Substitutions in an antibody Fv against a BrnT family toxin

The starting design is an antibody Fv, with VH and VL domains, modelled against a bacterial BrnT family toxin. All structures here are computed, and each effect on binding is a judgement drawn from the predicted interface, not a measurement.

Target: MFTWDITKAITNHKKHGVSFEEATTIFVDADALDGDDLRHSAHERRRRRIGRSLSGRILFVVYTIRRRGHEKETIRLISARQASRKERQAYTGLAN

Starting design: VH: QVQLQQPGAEVVKPGASVRLSCKASGYTFSLYQMNWVKQRPGQGLEWIGNILSLVGFINHNEKFKSKATLTADTSSSTAYMQLSSLTSDDSAVYYCARARVFHKGLAYWGQGTTLTVSS VL: DVQMTQSPASLSVSVGETVTITCRASENVGDYLAWYQQKQGKSPQLLVYAASTLAAGVPSRFSGSGSGTQYSLKINSLQSEDFGSYYCQHTLKLPWTFGSGTKLEIK

A model of the two together, with the target as the first chain:
Amino acid sequence: MFTWDITKAITNHKKHGVSFEEATTIFVDADALDGDDLRHSAHERRRRRIGRSLSGRILFVVYTIRRRGHEKETIRLISARQASRKERQAYTGLAN
Amino acid sequence: QVQLQQPGAEVVKPGASVRLSCKASGYTFSLYQMNWVKQRPGQGLEWIGNILSLVGFINHNEKFKSKATLTADTSSSTAYMQLSSLTSDDSAVYYCARARVFHKGLAYWGQGTTLTVSS
Amino acid sequence: DVQMTQSPASLSVSVGETVTITCRASENVGDYLAWYQQKQGKSPQLLVYAASTLAAGVPSRFSGSGSGTQYSLKINSLQSEDFGSYYCQHTLKLPWTFGSGTKLEIK
Repeated sequence: MFTWDITKAITNHKKHGVSFEEATTIFVDADALDGDDLRHSAHERRRRRIGRSLSGRILFVVYTIRRRGHEKETIRLISARQASRKERQAYTGLAN
Repeated sequence: QVQLQQPGAEVVKPGASVRLSCKASGYTFSLYQMNWVKQRPGQGLEWIGNILSLVGFINHNEKFKSKATLTADTSSSTAYMQLSSLTSDDSAVYYCARARVFHKGLAYWGQGTTLTVSS
Repeated sequence: DVQMTQSPASLSVSVGETVTITCRASENVGDYLAWYQQKQGKSPQLLVYAASTLAAGVPSRFSGSGSGTQYSLKINSLQSEDFGSYYCQHTLKLPWTFGSGTKLEIK
């Protein structure tokens, strides 16, 4: 289940050319890379995901995981953009 | 050829911390996740976590999140795992391991470091 | 977490026999399943990944099969160097988890 701020989705799409609808599709990519960023503290719940969307683009998505009581976890999208060269290299395992 | 070199043994006292190392060669270190695996004597294998240094991604098995801290030094192609507040339950062999490609099994293993936590 | 139930826990067999080891996942792991051999005192060695793909250098007498939640490793015409422990592992989602192992002993 995915959620997001609608105003943020609109500004993200204008800025990066990536809809949050497309960004959700990288979560079906079994080869996606996930992790906390070494640059922030262990208390921060923000996660990074590099994955291929259903339209074929490699995206970099920032998200959080929200859990309300005993209900299923919800993925909240924060930002989405196309992956950088380094991020694509990490995803493909190629040094180009 | 891919090689992962680990010290053979470490002996430490309860309550201390230890930093285990895994020196990699034969590939571009920063492009591949380095994994850590625990094996207690006569018991199975437990995945601890991994680190992908090119993009700074770290993942932990939640069981080990407060016990293990993963770091890497790309200039020396070395991965590190620090284990804190050691108890006898931490006595085990610790392996570093790498997949050939993401999600395709751990093809390359170090020889393991035997950690003994002894008073 | 995905739990991996491996059977049998141990097996006593003779050279030349055919052995099947099974692994059941607590949920569908989508063929993201690996098999490892570990000889006493050594690190694990990858035998099979993606449920059925043999790793480089692994003899063809090893084969993996299965899908969904049920997977098997088969060893045809067992050789003396095949004795040791065998572990399955799923690699679909974190944390990656291993089966409890199967010890294969010479009869």

Numbering runs sequentially along each chain rather than by an antibody scheme. Binder residues carry VH or VL, and all others belong to the target.

CDR-H2 lies along the target strand L33 to D37. VH G56 and VH I58 make backbone hydrogen bonds with L38 and D36, while VH F57 rests against L33, D34, G35, R48, I50 and F60. VH L31, VH L54 and VH V55 meet the region around the K86 to Y91 helix, and CDR-H3 covers A30 to L33. VL Y32 touches A30. Each mutant is compared with the parent sequence, meaning the best design so far.

Problem: What happens when VH Q33->F in CDR-H1 is combined with VH L54->R in CDR-H2?

Solution: The pair is predicted to improve binding. VH Q33 only grazes target L33, whereas the phenylalanine settles against it. VH R54 keeps the leucine's contacts with K86 and A90 and adds a hydrogen bond to Q89, although VH F102 loses D31. Either substitution could account for the gain, and both enter the parent sequence.

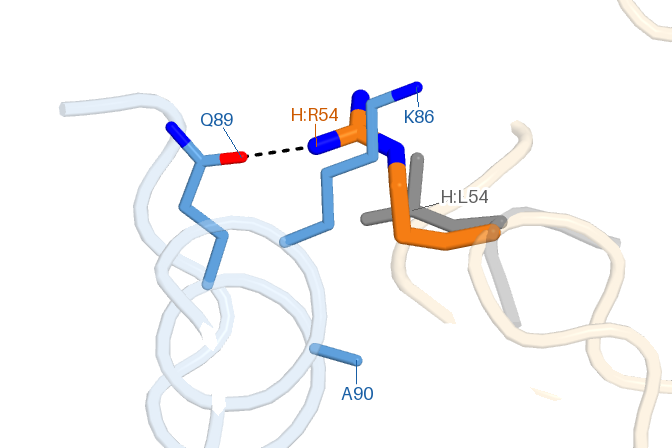
VH L54->R beside target K86, Q89 and A90, with the old side chain gray, the new one orange and target residues blue. Here and below, any dashes link polar atoms that lie close in one sampled model; a bond that most other predictions lack is treated as absent in the text.

Problem: How does VH G56->D in CDR-H2 affect the interface?

Solution: Predicted binding is essentially unchanged. The glycine's backbone hydrogen bond with target L38 gives way to a backbone bond to R48, apparently an even trade. The parent sequence keeps glycine.

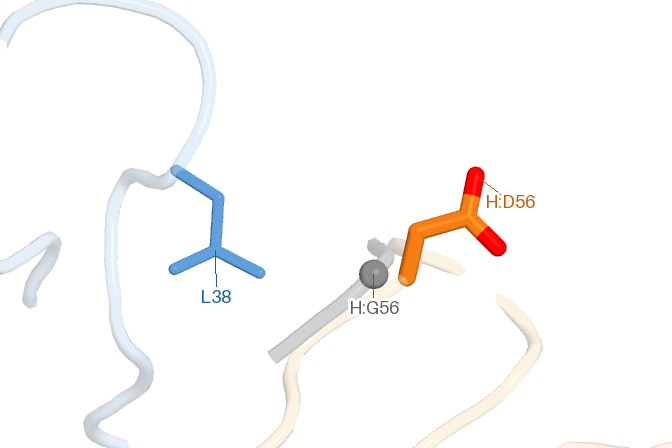
VH G56->D with target L38.

Problem: What follows from VH F102->R, which swaps an aromatic ring for a charge in CDR-H3?

Solution: This mutant is predicted to improve binding and becomes the parent sequence. The arginine retains the contact with target L33 and adds hydrogen bonds to the backbone of D31, A90 and Y91. Its long side chain ends in donors that phenylalanine lacks, which probably lets it bridge the target's loop and helix.

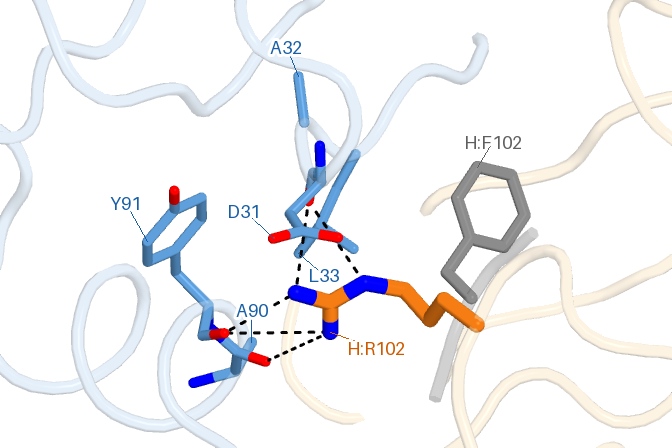
VH F102->R among target D31, A32, L33, A90 and Y91.

Problem: What do VH L31->E and VH F33->L do together in CDR-H1?

Solution: They are predicted to impair binding severely and are dropped. VH L31 nestles against target Q89, G93, L94 and A95, but glutamate only brushes this region. The light contact of VH F33 with L33 and D34 disappears. VH R102 also loses D31, L33 and Y91 and approaches the like-charged R49. A carboxylate may suit the largely nonpolar patch poorly, though neither substitution is tested alone.

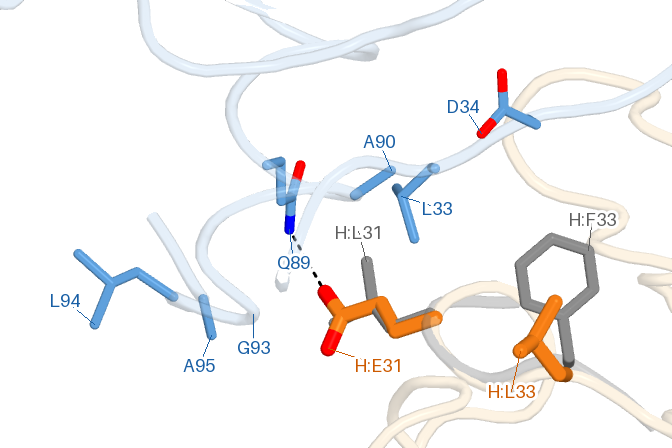
VH L31->E and VH F33->L with target L33, D34, Q89, A90 and G93 to A95.

Problem: How does CDR-H2 respond to VH F57->Y with VH N59->Y?

Solution: Predicted binding is greatly impaired, and the complex can no longer be modelled reliably. In the parent sequence, which stands, VH F57 reaches target I50 and F60, and VH N59 hydrogen-bonds to R47 and the D34 backbone. An added hydroxyl or a bulky ring could disturb either site.

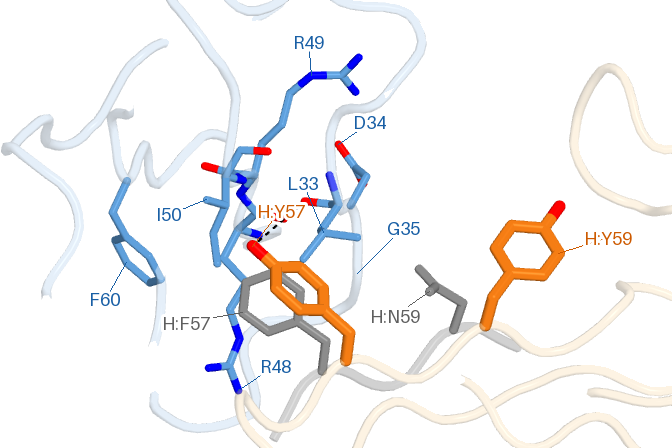
VH F57->Y and VH N59->Y near target L33 to G35, R48 to I50 and F60.

Problem: What about VH F57->I and VH N59->K at the same positions?

Solution: This pair is also predicted to impair binding sharply, leaves the Fv's placement uncertain and is discarded. Isoleucine lacks the ring's reach, and lysine would put a positive charge where asparagine bonds to target R47. Both explanations are plausible, but the mutant cannot separate them.

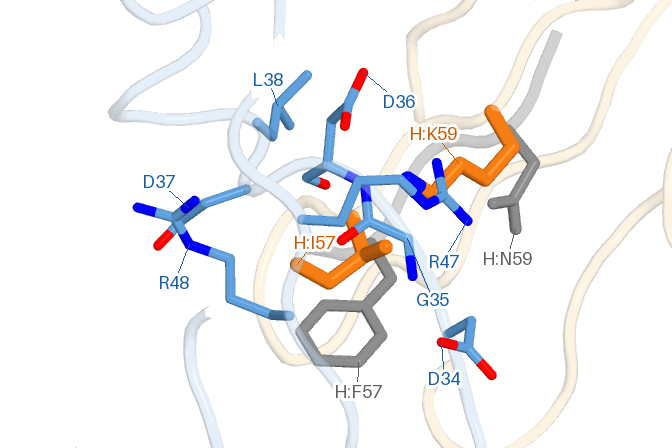
VH F57->I and VH N59->K laid onto the parent pose, with target D34 to L38, R47 and R48.

Problem: What is the effect of VH N59->A together with VL L94->Y in CDR-L3?

Solution: A large impairment of binding is predicted, with no dependable binding mode, so neither is kept. Alanine cannot make the asparagine's side-chain hydrogen bonds to target D34 and R47. VL L94 has no persistent target contact, which casts suspicion on the alanine, but a bulky tyrosine could cause trouble of its own.

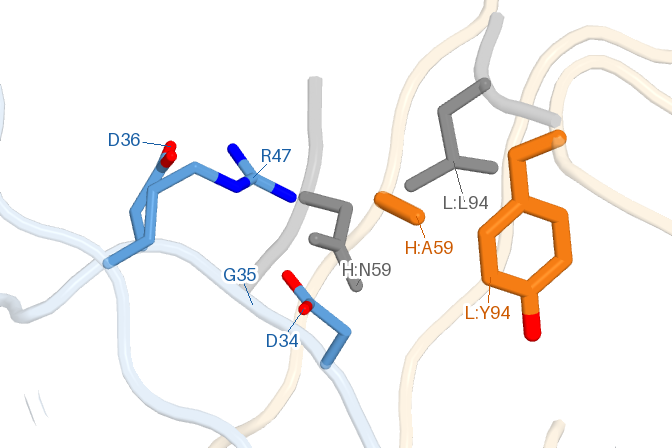
VH N59->A and VL L94->Y with target D34, G35, D36 and R47.

Problem: What does VH F57->V do on its own?

Solution: Valine is predicted to impair binding heavily and is rejected. It still touches target D34, G35 and R48 but loses L33, I50 and F60, suggesting that it is too short for this hydrophobic site. Nearby, VH R54 loses its bond to Q89 and sits close to the positive K86. A new backbone bond from VH V55 to R48 does not compensate.

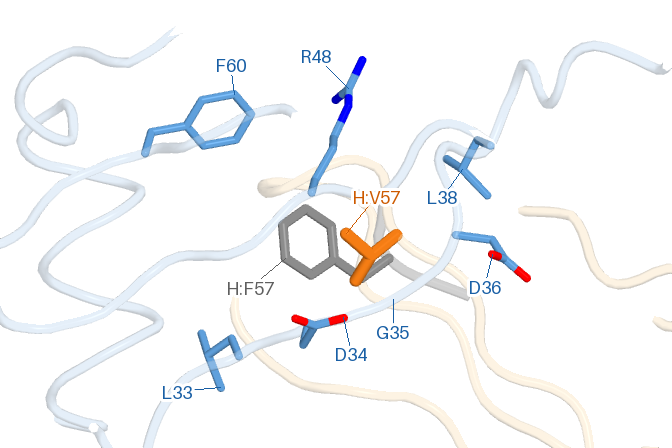
VH F57->V with target L33 to D36, L38, R48 and F60.

Problem: How does VH L52->F in CDR-H2 fare alongside VH R102->V?

Solution: The combination is predicted to impair binding greatly, and no trustworthy arrangement emerges. Both original residues touch target L33. Valine cannot supply the arginine's hydrogen bonds to the target backbone, and the larger phenylalanine might crowd L33. Their shares are unknown, and the parent sequence stays.

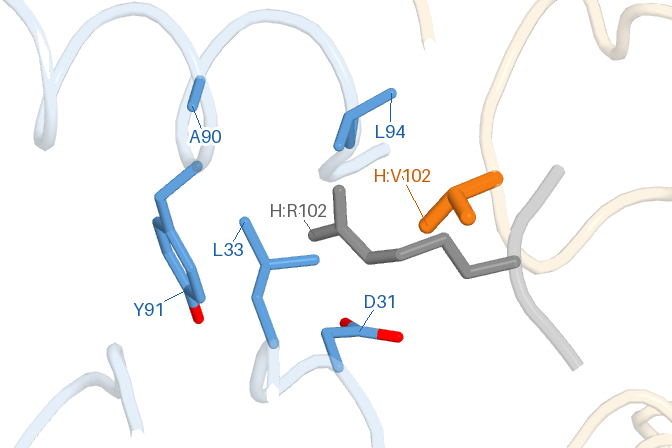
VH R102->V with target D31, L33, A90, Y91 and L94.

Problem: What if VH L52->F is paired with VH F57->L?

Solution: Binding is predicted to be impaired, though less drastically, and the pair is set aside. VH F52 keeps target L33 and gains A90, so a ring can fit there. VH L57 holds L33, D34, G35 and R48 but misses I50 and F60, as valine does. VH L31 and VH R54 both lose Q89. The shortened reach at VH 57 is a likely, though unisolated, cause.

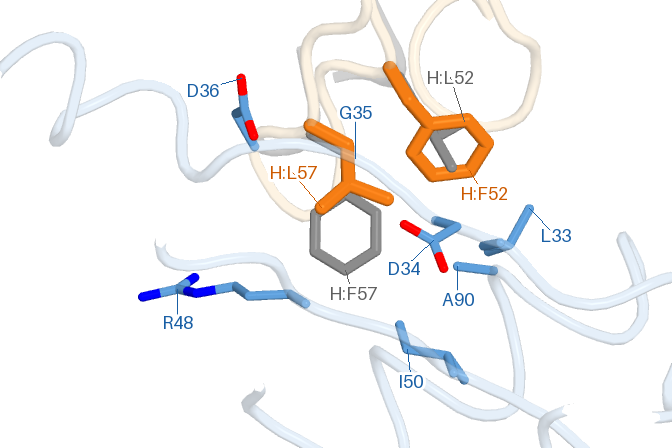
VH F57->L and VH L52->F with target L33 to D36, R48, I50 and A90.

Problem: What comes of VH V101->K in CDR-H3 with VL L92->Y in CDR-L3?

Solution: Together they are predicted to improve binding, and both join the parent sequence. VH V101 has no lasting target contact, whereas lysine lies against the acidic D31 and hydrogen-bonds to the Y91 backbone. VH R102 gives up D31, L33 and Y91 and moves near R49, so the lysine seems to take over part of its role. Neither residue at VL 92 steadily touches the target, but an indirect contribution remains possible.

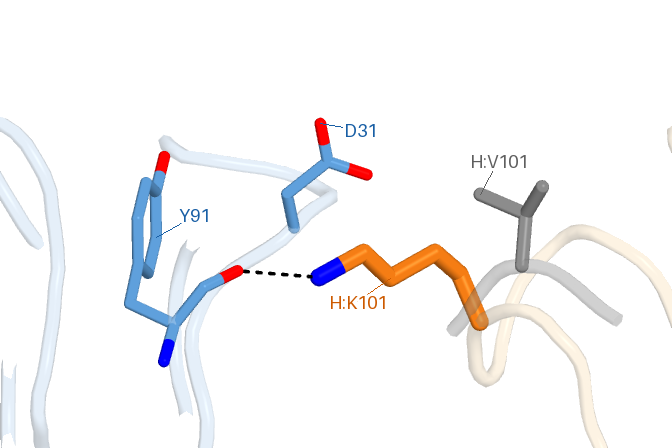
VH V101->K with target D31 and Y91, the old binder laid onto the new pose.

Problem: Does VH I58->R in CDR-H2 make a difference?

Solution: Little change in binding is predicted, and isoleucine stays. Arginine loses the contact with target L38 but preserves the backbone hydrogen bond with D36. The main chain seems to matter more here than the side chain.

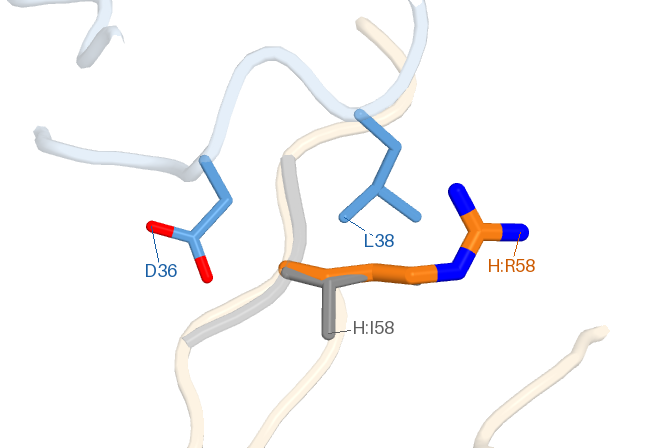
VH I58->R with target D36 and L38.

Problem: How does VH G56->D behave in the current parent sequence?

Solution: Again it leaves predicted binding about level and is not adopted. The backbone bond switches from target L38 to R48 as before. VH V55 gains A90 while VH I58 loses L38, and these shifts appear to cancel.

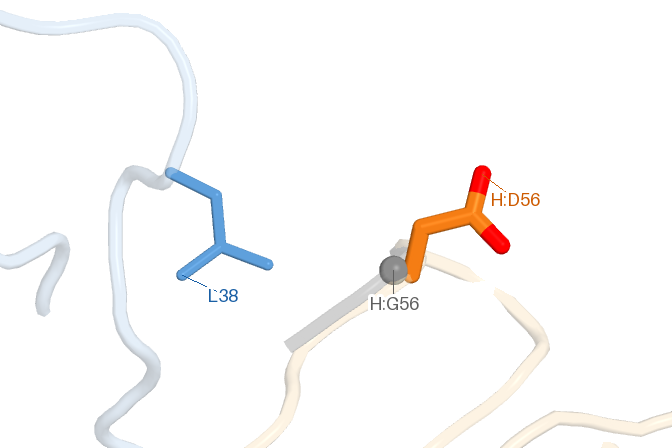
VH G56->D in the current parent sequence, beside target L38.

Problem: What happens with VH V55->R in CDR-H2?

Solution: Arginine is predicted to impair binding severely, leaving no credible docked structure, so valine remains. The valine tucks against target I50 and E87. Although E87 offers an opposite charge, the space beside I50 is probably too tight or too nonpolar for a long, charged side chain.

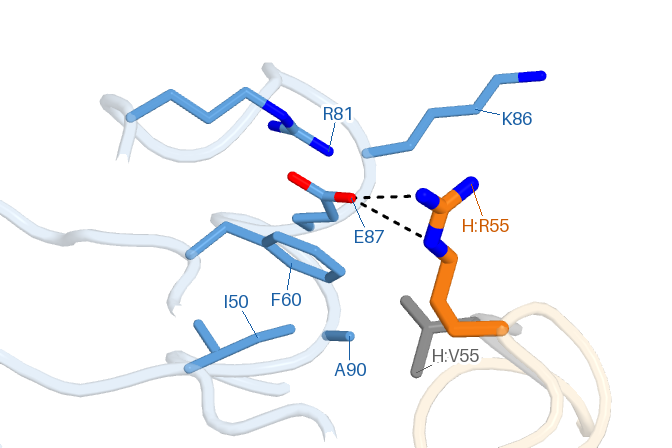
VH V55->R with target I50, F60, R81, K86, E87 and A90.

Problem: What is the result of VH F57->Y alone?

Solution: The added hydroxyl is predicted to impair binding drastically, and the Fv's position becomes uncertain. The phenylalanine, which is retained, meets the hydrophobic target residues L33, I50 and F60, where a hydroxyl may find neither room nor a partner. This substitution could by itself explain the earlier double tyrosine result.

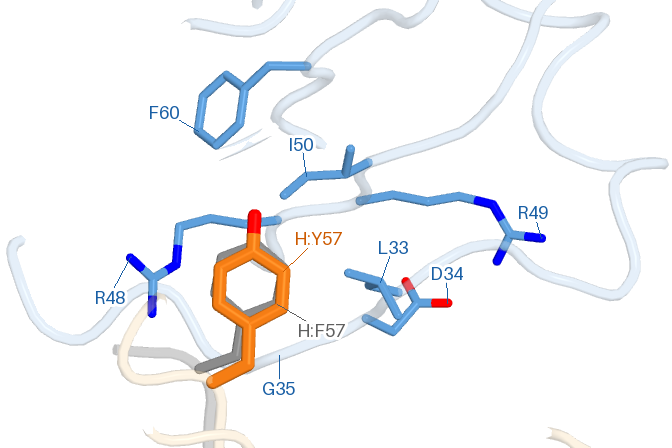
VH F57->Y near target L33 to G35, R48 to I50 and F60.

Problem: What does removing a charge with VH K101->Q do?

Solution: Predicted binding hardly moves, and the parent sequence keeps lysine. Glutamine still lies against target D31 and hydrogen-bonds to its backbone instead of that of Y91. Length and a hydrogen-bond donor may therefore count for more than charge.

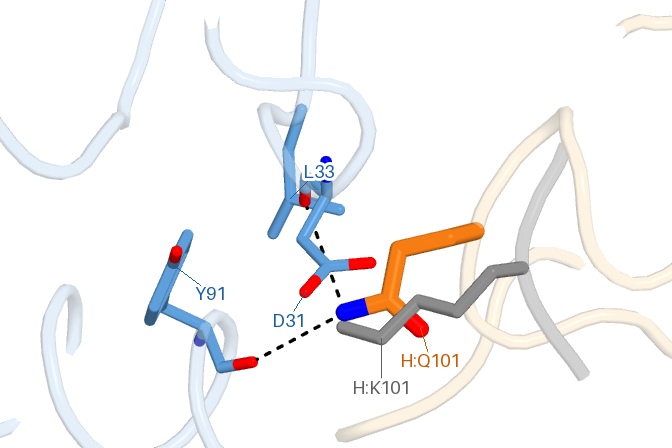
VH K101->Q with target D31, L33 and Y91.

Problem: How does VH Y32->L in CDR-H1 affect binding?

Solution: No appreciable change is predicted, so tyrosine stays. It only skims target G93, whereas leucine meets A95. VH Y27 also gains A95, and VH G26 and VH R98 bond to N96, but VH L31 loses G93, L94 and A95. The target's tail seems simply to exchange partners.

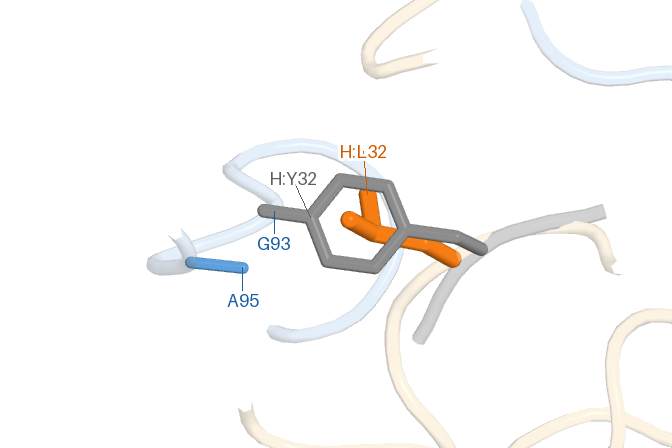
VH Y32->L with target G93 and A95.

The best design overall carries VH Q33->F, VH L54->R, VH V101->K, VH F102->R and VL L92->Y. It is predicted to bind far better than the starting design, with a confidently modelled interface.

Final design: VH: QVQLQQPGAEVVKPGASVRLSCKASGYTFSLYFMNWVKQRPGQGLEWIGNILSRVGFINHNEKFKSKATLTADTSSSTAYMQLSSLTSDDSAVYYCARARKRHKGLAYWGQGTTLTVSS VL: DVQMTQSPASLSVSVGETVTITCRASENVGDYLAWYQQKQGKSPQLLVYAASTLAAGVPSRFSGSGSGTQYSLKINSLQSEDFGSYYCQHTYKLPWTFGSGTKLEIK

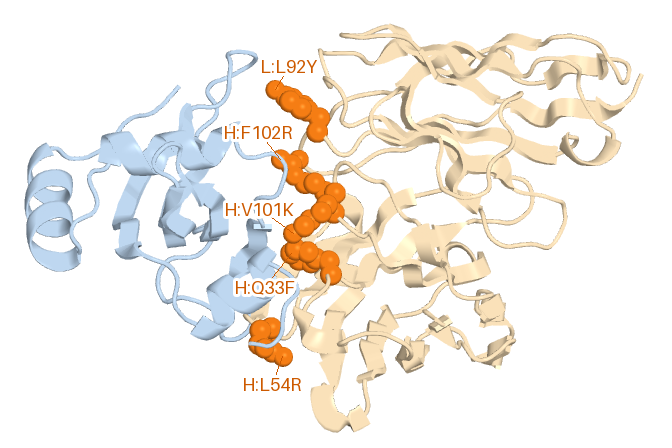
The final complex, with the target pale blue, the binder pale orange and side chains that differ from the start as orange spheres.

The predictions favor an interface built on CDR-H2, with backbone bonds to target D36 and L38 and phenylalanine at VH 57 reaching I50 and F60. They support keeping the small, nonpolar VH V55 beside I50. Asparagine at VH 59 and leucine at VH 31 also look worth preserving, although they are only replaced in paired mutants.

Around that core, the predictions favor long hydrogen-bond donors at VH 101 and VH 102, near target D31 and Y91, and, as a pair, VH F33 against L33 with VH R54 bonding to Q89. VH 32, VH 56 and VH 58 tolerate the substitutions tried without gaining from them. The clearest things to avoid are a smaller or hydroxylated side chain at VH 57 and arginine at VH 55.